Nanobody variants against a lipocalin-like protein from Azospirillum

The site on this target, a lipocalin-like domain-containing protein from Azospirillum, is built mostly from strands, where aromatic and aliphatic side chains lie beside charged groups and accessible backbone. The chemical problem is to cover the greasy surface closely without stripping water from polar groups and leaving them with no partner. Every structure and outcome here is computed, and none comes from a binding measurement.

Target sequence: MPLRQEMETDRFEATAEDGSTHAVVETTSFIQMVTFRGPAGWVPESKSYRLDGGEPVEPTPDGGFRIAASGLSLRRIG

Starting nanobody (VHH, 118 residues): EVQLVESGGGLVQPGGSLTLSCAASGFTFSSYGMAWYRQAPGKKRELVAGIGPDGLTYYMDSVKGRFTISRDNAKNSVYLQMNSLRAEDTAVYYCAAWTYRPRFSWYWGQGTLVTVSS

Structure prediction before any mutation:
């Protein structure tokens, strides 16, 4: 099984449709590339998003985001 | 502007072969890692194969021995040779580029459809 590591790869503010502002954290899962000489680098596998408080966020096809529990739409600032 | 343009997708019978190509522009190609991902209908996008700037490769277990990733830094291109194709390989295939410097960046193409069907 290859080693996996997750790390925060982005953090940004987003405005909800109700006008509130949220911090969104992007976490990327990486898979280790390994040679006979040992570890040689990492390749990204997947991303996930959460509010800074931990609540899951889902990307939407239009390039925005949605808070999973409430369905509230978010748009990245900037 | 970063652009990644995939080509080479199509309809092929089981056991057949295809070569996917991805032409890159808008960044220093030789310093980026490149990878292919795929997404079948109703499924999560998954990493298929990756290749580092130094040419080191990774393959998911189900494609090892059948698929080969390669890169040509002079042509700013990455390729996926797909042999012994199976129905389960049917998906939209995406080219992606990533780097850690100056910070993590991960860019995507629009995808090319591969259909493996009798």
């Amino acid at each position: 099984m290859p080693l996996r590591q997750e790390m925060e790869t982005d953090r940004f503010e987003a405005t909800a449709e109700d006008g509130s502002t949220h911090a969104v954290v992007e976490t990327t899962s990486f898979i280790q590339m390994v040679t006979f000489r040992g570890p040689a680098g990492w390749v990204p596998e997947s991303k996930s998003y959460r509010l800074d408080g931990g609540e899951p966020v889902e990307p939407t096809p239009d390039g925005g985001f949605r808070i999973a529990a409430s369905g509230l739409s978010l748009r990245r600032i900037g | 502007e970063v652009q990644l343009v995939e080509s080479g997708g199509g309809l092929v019978q089981p056991g057949g072969s295809l070569t996917l190509s991805c032409a890159a522009s808008g960044f220093t190609f030789s310093s980026y890692g490149m990878a292919w991902y795929r997404q079948a209908p109703g499924k999560k996008r998954e990493l298929v194969a990756g290749i580092g700037p130094d040419g080191l490769t990774y393959y998911m277990d189900s494609v090892k021995g059948r698929f080969t990733i390669s890169r040509d830094n002079a042509k700013n291109s990455v390729y996926l040779q797909m042999n012994s194709l199976r129905a389960e390989d049917t998906a939209v295939y995406y080219c992606a580029a990533w780097t850690y410097r100056p910070r993590f960046s991960w860019y995507w193409g629009q995808g090319t459809l591969v259909t493996v069907s009798s």

Numbering runs sequentially along each chain, not by an antibody scheme. In the starting model, the binder's CDR3 residues Trp98, Tyr100, Phe104 and Trp106 gather around the target's Phe30 and its stretch from Trp42 to Lys47. Framework residues Tyr37 and Leu47 meet the same stretch, while CDR2 reaches the target's Ile31, Met33, Thr35 and Ala40.

Trial 1 builds W98L with Y100H, both in CDR3, from the starting design, and the variant is predicted to be a far weaker binder. Trp98 originally lies against the target's Trp42, Val43 and Pro44, while Tyr100 touches target Phe30 and hydrogen-bonds to the Trp42 backbone. The variant has no reliable placement, so its contacts are unknown, and the two effects cannot be separated here. The starting design stays.

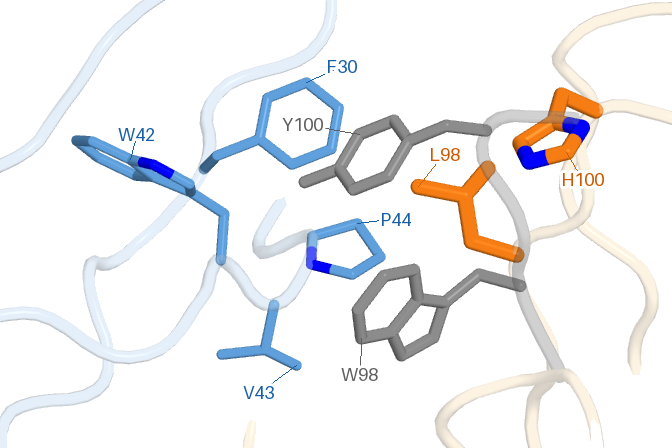
W98L and Y100H laid onto the earlier pose near target Phe30, Trp42, Val43 and Pro44, with old side chains gray, new ones orange and target residues blue. The close-ups each come from a single predicted structure, whose polar contacts are dashed; a bond that most other predictions lack is treated as absent in the text.

Trial 2 assesses L56I in CDR2 with W106H in CDR3; the variant is predicted to outperform the starting design. Ile56 keeps leucine's contacts with target Thr35 and Ala40. Trp106 spreads over target Thr28 and Pro44 through Lys47, whereas His106 touches only Pro44 and Lys47 and hydrogen-bonds to the lysine. Elsewhere, binder Trp98 gains a hydrogen bond to the target's Trp42 backbone, and binder Phe104 leaves target Thr28. A compact polar ring may suit the lysine's surroundings, but neither mutation can take sole credit. Both are carried forward.

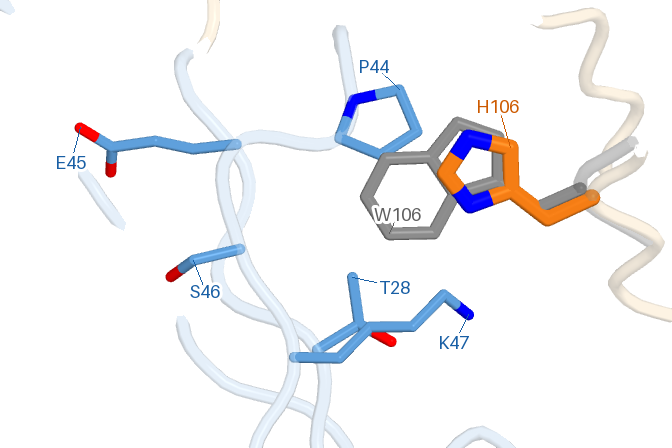
W106H beside target Thr28, Pro44, Glu45, Ser46 and Lys47.

For the W98N variant of trial 3, predicted binding deteriorates sharply. In the best design so far, Trp98 bonds to the target's Trp42 backbone and rests on Val43 and Pro44. With asparagine, no dependable complex emerges. A small amide can donate a hydrogen bond, but it probably cannot cover this nonpolar patch. Trp98 stays.

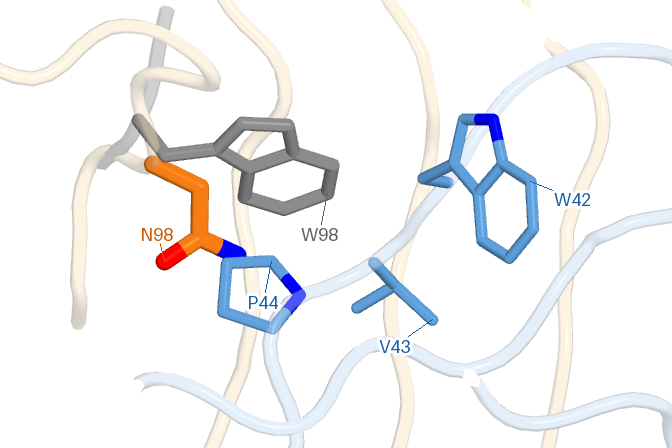
W98N laid onto the earlier pose, with target Trp42, Val43 and Pro44.

The F104D variant of trial 4 is expected to bind far less avidly than the best design so far. Phe104 in CDR3 sits against the target's Thr9, Phe30 and Pro44, and the aspartate variant cannot be positioned with confidence. Losing the ring and bringing a charge to a largely nonpolar surface are both plausible costs. The mutation is dropped.

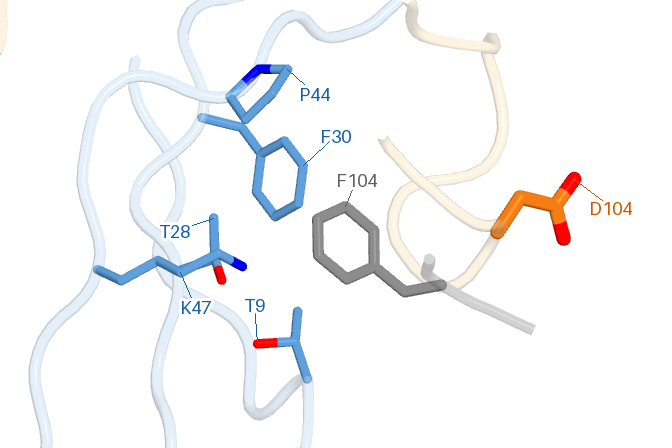
F104D among target Thr9, Thr28, Phe30, Pro44 and Lys47.

Trial 5 turns to Y58W with W98M. The pair badly hurts predicted binding. Beforehand, Tyr58 in CDR2 contacts the target's Pro2, Ile31, Met33 and Val43, and Trp98 lies along target Trp42 to Pro44; afterward the binding geometry is uncertain. Extra bulk at 58, a flexible chain replacing the ring at 98, or both could be responsible. Neither is kept.

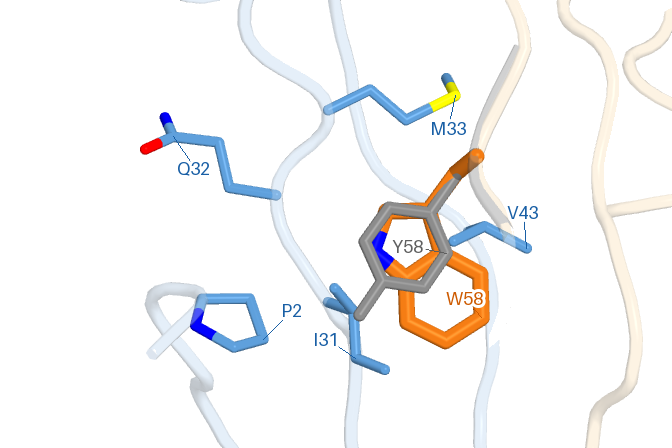
Y58W laid onto the earlier pose, with target Pro2, Ile31, Gln32, Met33 and Val43.

Following Y58L in trial 6, the modelled complex shows improved binding. Leu58 keeps the target's Ile31 and Met33 and gives up tyrosine's contacts with Pro2 and Val43. A smaller footprint does not itself explain the gain, though an aliphatic side chain may fit those nonpolar neighbours more comfortably than a phenol does. Leu58 joins the best design so far.

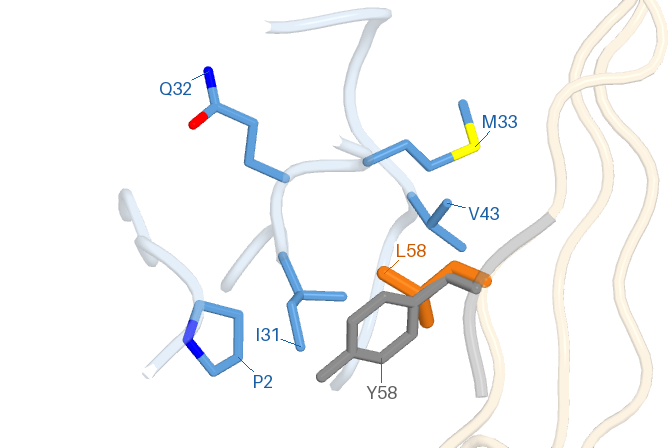
Y58L beside target Pro2, Ile31, Gln32, Met33 and Val43.

Trial 7 builds W98N on the design that now carries Leu58, and the variant is by far the weaker binder in the prediction. The indole's backbone bond to target Trp42 and its cover of Val43 and Pro44 again give way to an unresolved interface. The change in CDR2 apparently does nothing to make asparagine acceptable, and Trp98 remains.

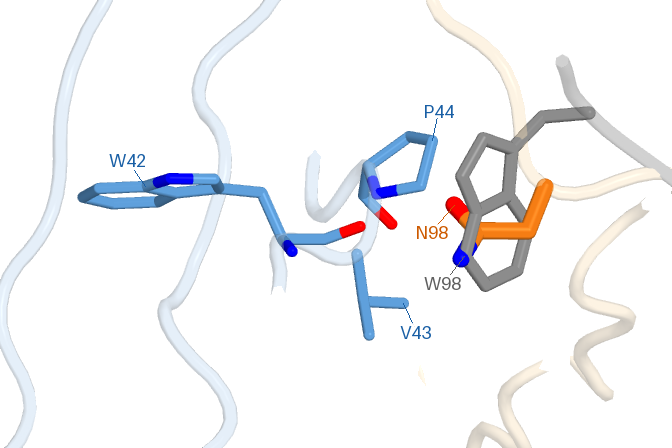
W98N superposed on the earlier pose, near target Trp42, Val43 and Pro44.

Trial 8 assesses T57N; the variant is computed to perform like the best design so far. Threonine and asparagine at this CDR2 position both only graze the target's Met33, so exchanging one small polar group for another probably alters little at the interface. Thr57 is retained.

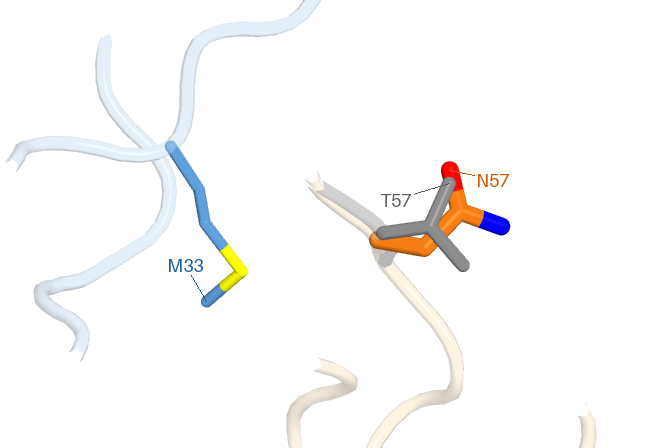
T57N next to target Met33.

For the Y100M and F104Y variant of trial 9, predicted binding persists about unchanged. Met100 loses tyrosine's hydrogen bond to the target's Trp42 backbone, but keeps Phe30 and reaches Met7. Tyr104 preserves the ring contacts with target Thr9, Phe30 and Pro44 and adds a hydrogen bond to Lys47. Each mutation may be neutral, or a gain may offset a loss. Neither is carried forward.

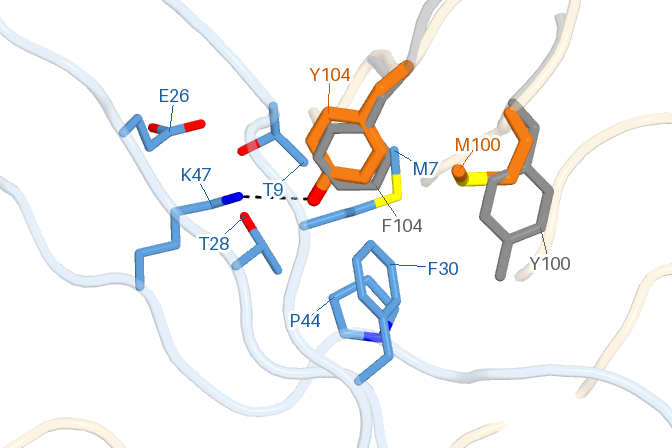
F104Y and Y100M with target residues including Met7, Thr9, Phe30, Pro44 and Lys47.

The G52L and L58I variant of trial 10 is expected to bind less avidly than the best design so far. Gly52 in CDR2 hardly reaches the target's Met33, whereas Leu52 presses against Met33 and Ala40. Ile58 meets target Ile31 and Met33 just as leucine does. Added contact thus brings no net benefit; crowding at 52 or the different branching at 58 may be the cost. Both are set aside.

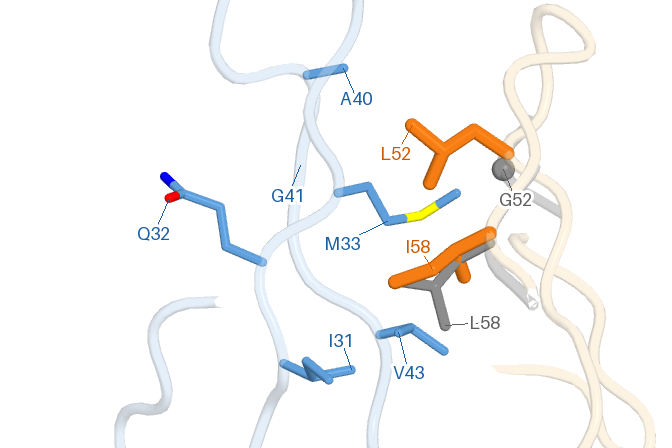
L58I and G52L with target Ile31, Gln32, Met33, Ala40, Gly41 and Val43.

Trial 11 concerns A35V, in CDR1. It hurts predicted binding. Valine makes real contact with the target's Val43, which alanine only brushes, and binder Tyr37 and Trp98 gain contact with target Glu45 and Trp42, respectively. However, binder Tyr100 loses its bond to the target's Trp42 backbone, and binder Phe104 slips off target Pro44. The extra bulk seems to shift how CDR3 sits. Ala35 stays.

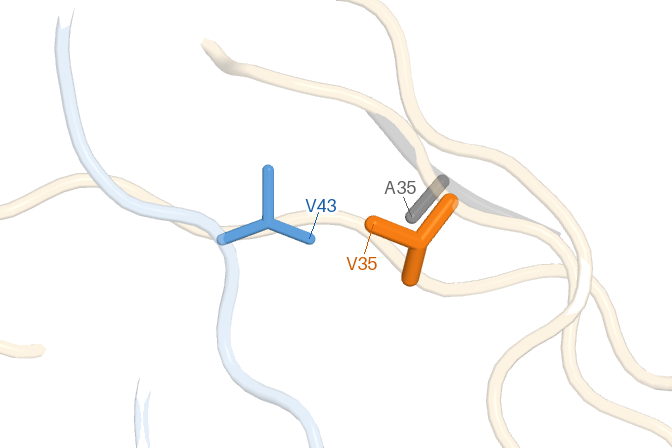
A35V beside target Val43.

Following W98L in trial 12, the complex shows severely impaired binding in the prediction. Tryptophan's hold on target Trp42, Val43 and Pro44 is replaced by no trustworthy arrangement. This isolates a mutation from trial 1 and shows that it is enough for a large loss. Since leucine is nonpolar, hydrophobicity alone appears insufficient at 98. Trp98 is kept.

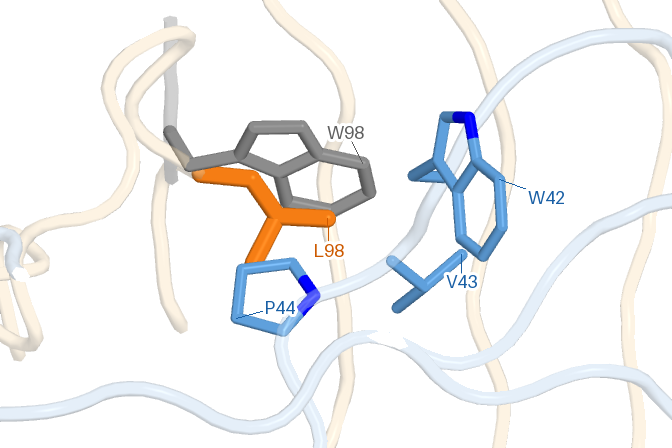
W98L laid onto the earlier pose, with target Trp42, Val43 and Pro44.

Trial 13 builds Y100F from the best design so far, and the variant is the stronger predicted binder. Removing the hydroxyl ends the hydrogen bond to the target's Trp42 backbone, but the ring keeps Phe30 and now leans on Trp42 as well. An interfacial hydrogen bond must repay the cost of shedding water, and here contact with the target's aromatic residues may be worth more. Phe100 is carried forward.

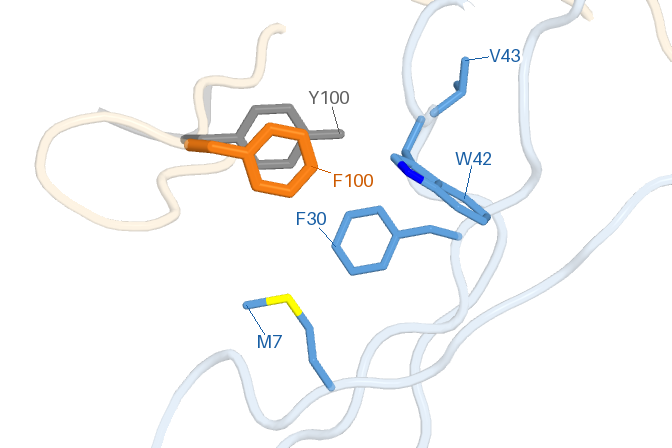
Y100F among target Met7, Phe30, Trp42 and Val43.

Trial 14 assesses H106Y; the variant is predicted to underperform the best design so far by a wide margin. Tyr106 still touches the target's Pro44 and Lys47 but lacks histidine's hydrogen bond to the lysine, while binder Tyr37 gains contact with target Glu45. Tryptophan at 106 also lacks that bond, which suggests that the smaller ring places its acceptor better. His106 stays.

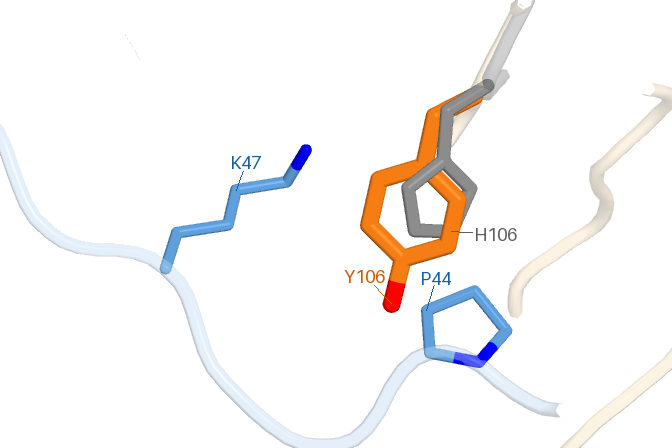
H106Y beside target Pro44 and Lys47.

For the W98F variant of trial 15, modelled binding stays about the same. Phe98 covers the target's Val43 and Pro44 as tryptophan does, without the hydrogen bond to the Trp42 backbone. Set against leucine and asparagine, this suggests that a flat aromatic face matters more here than the bond. With no clear gain, Trp98 is retained.

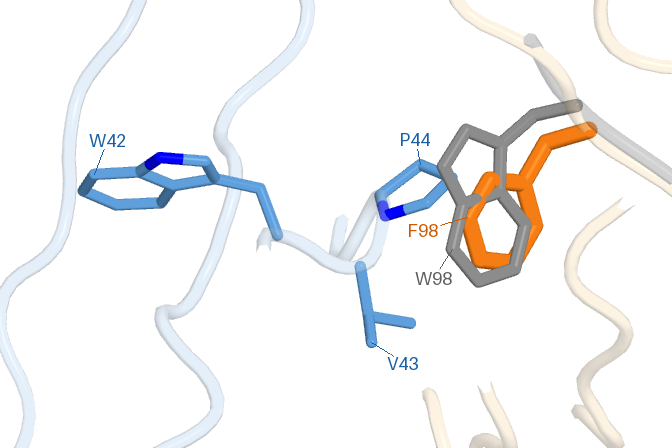
W98F with target Trp42, Val43 and Pro44.

The T57L and F100V variant of trial 16 is expected to bind less avidly than the best design so far. Leu57, like threonine, scarcely meets the target's Met33. Val100 holds no lasting contact where phenylalanine reaches target Phe30 and Trp42, and binder Leu58 moves from target Ile31 to Val43. The short side chain at 100 is a plausible cause, although the pairing leaves that unproven. Neither mutation is kept.

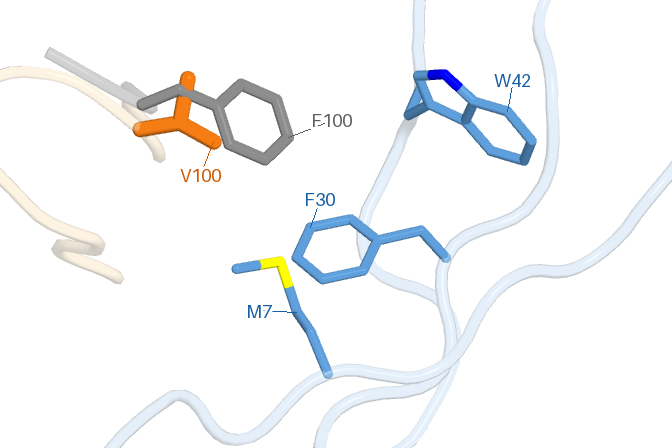
F100V near target Met7, Phe30 and Trp42.

The best design overall is that of trial 13, carrying L56I, Y58L, Y100F and W106H. It is predicted to bind far better than the start, with moderate confidence in the modelled interface.

Final sequence: EVQLVESGGGLVQPGGSLTLSCAASGFTFSSYGMAWYRQAPGKKRELVAGIGPDGITLYMDSVKGRFTISRDNAKNSVYLQMNSLRAEDTAVYYCAAWTFRPRFSHYWGQGTLVTVSS

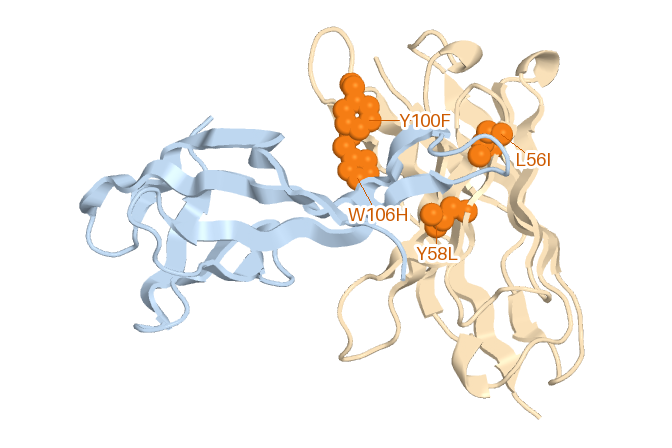
The whole final complex, with the target pale blue, the binder pale orange and side chains that differ from the start as orange spheres.

Against this target, the predictions favor aromatic CDR3 side chains over the nonpolar strand surface. Binder position 98 takes tryptophan or phenylalanine against target Val43 and Pro44. Position 100 does best with phenylalanine against target Phe30 and Trp42, and 104 suits a ring against target Thr9, Phe30 and Pro44; methionine at 100 and tyrosine at 104 are tolerated as a pair. At 106, histidine bonded to target Lys47 is preferred. In CDR2, leucine is favored at 58 over target Ile31 and Met33, with Ile56, never tested alone, covering target Met33, Thr35 and Ala40. The binder's unvaried framework residues Tyr37, Leu47 and Met60 complete the interface, with Tyr37 bonded to the target's Pro44 backbone.

The predictions most strongly disfavor leucine or asparagine at binder position 98, aspartate at 104 and tyrosine at 106. Valine at 35 is also unfavorable. Tryptophan at 58 with methionine at 98, leucine at 52 with isoleucine at 58, and leucine at 57 with valine at 100 are disfavored as pairs. Throughout, the models appear to reward a side chain's fit more than the amount of target it touches.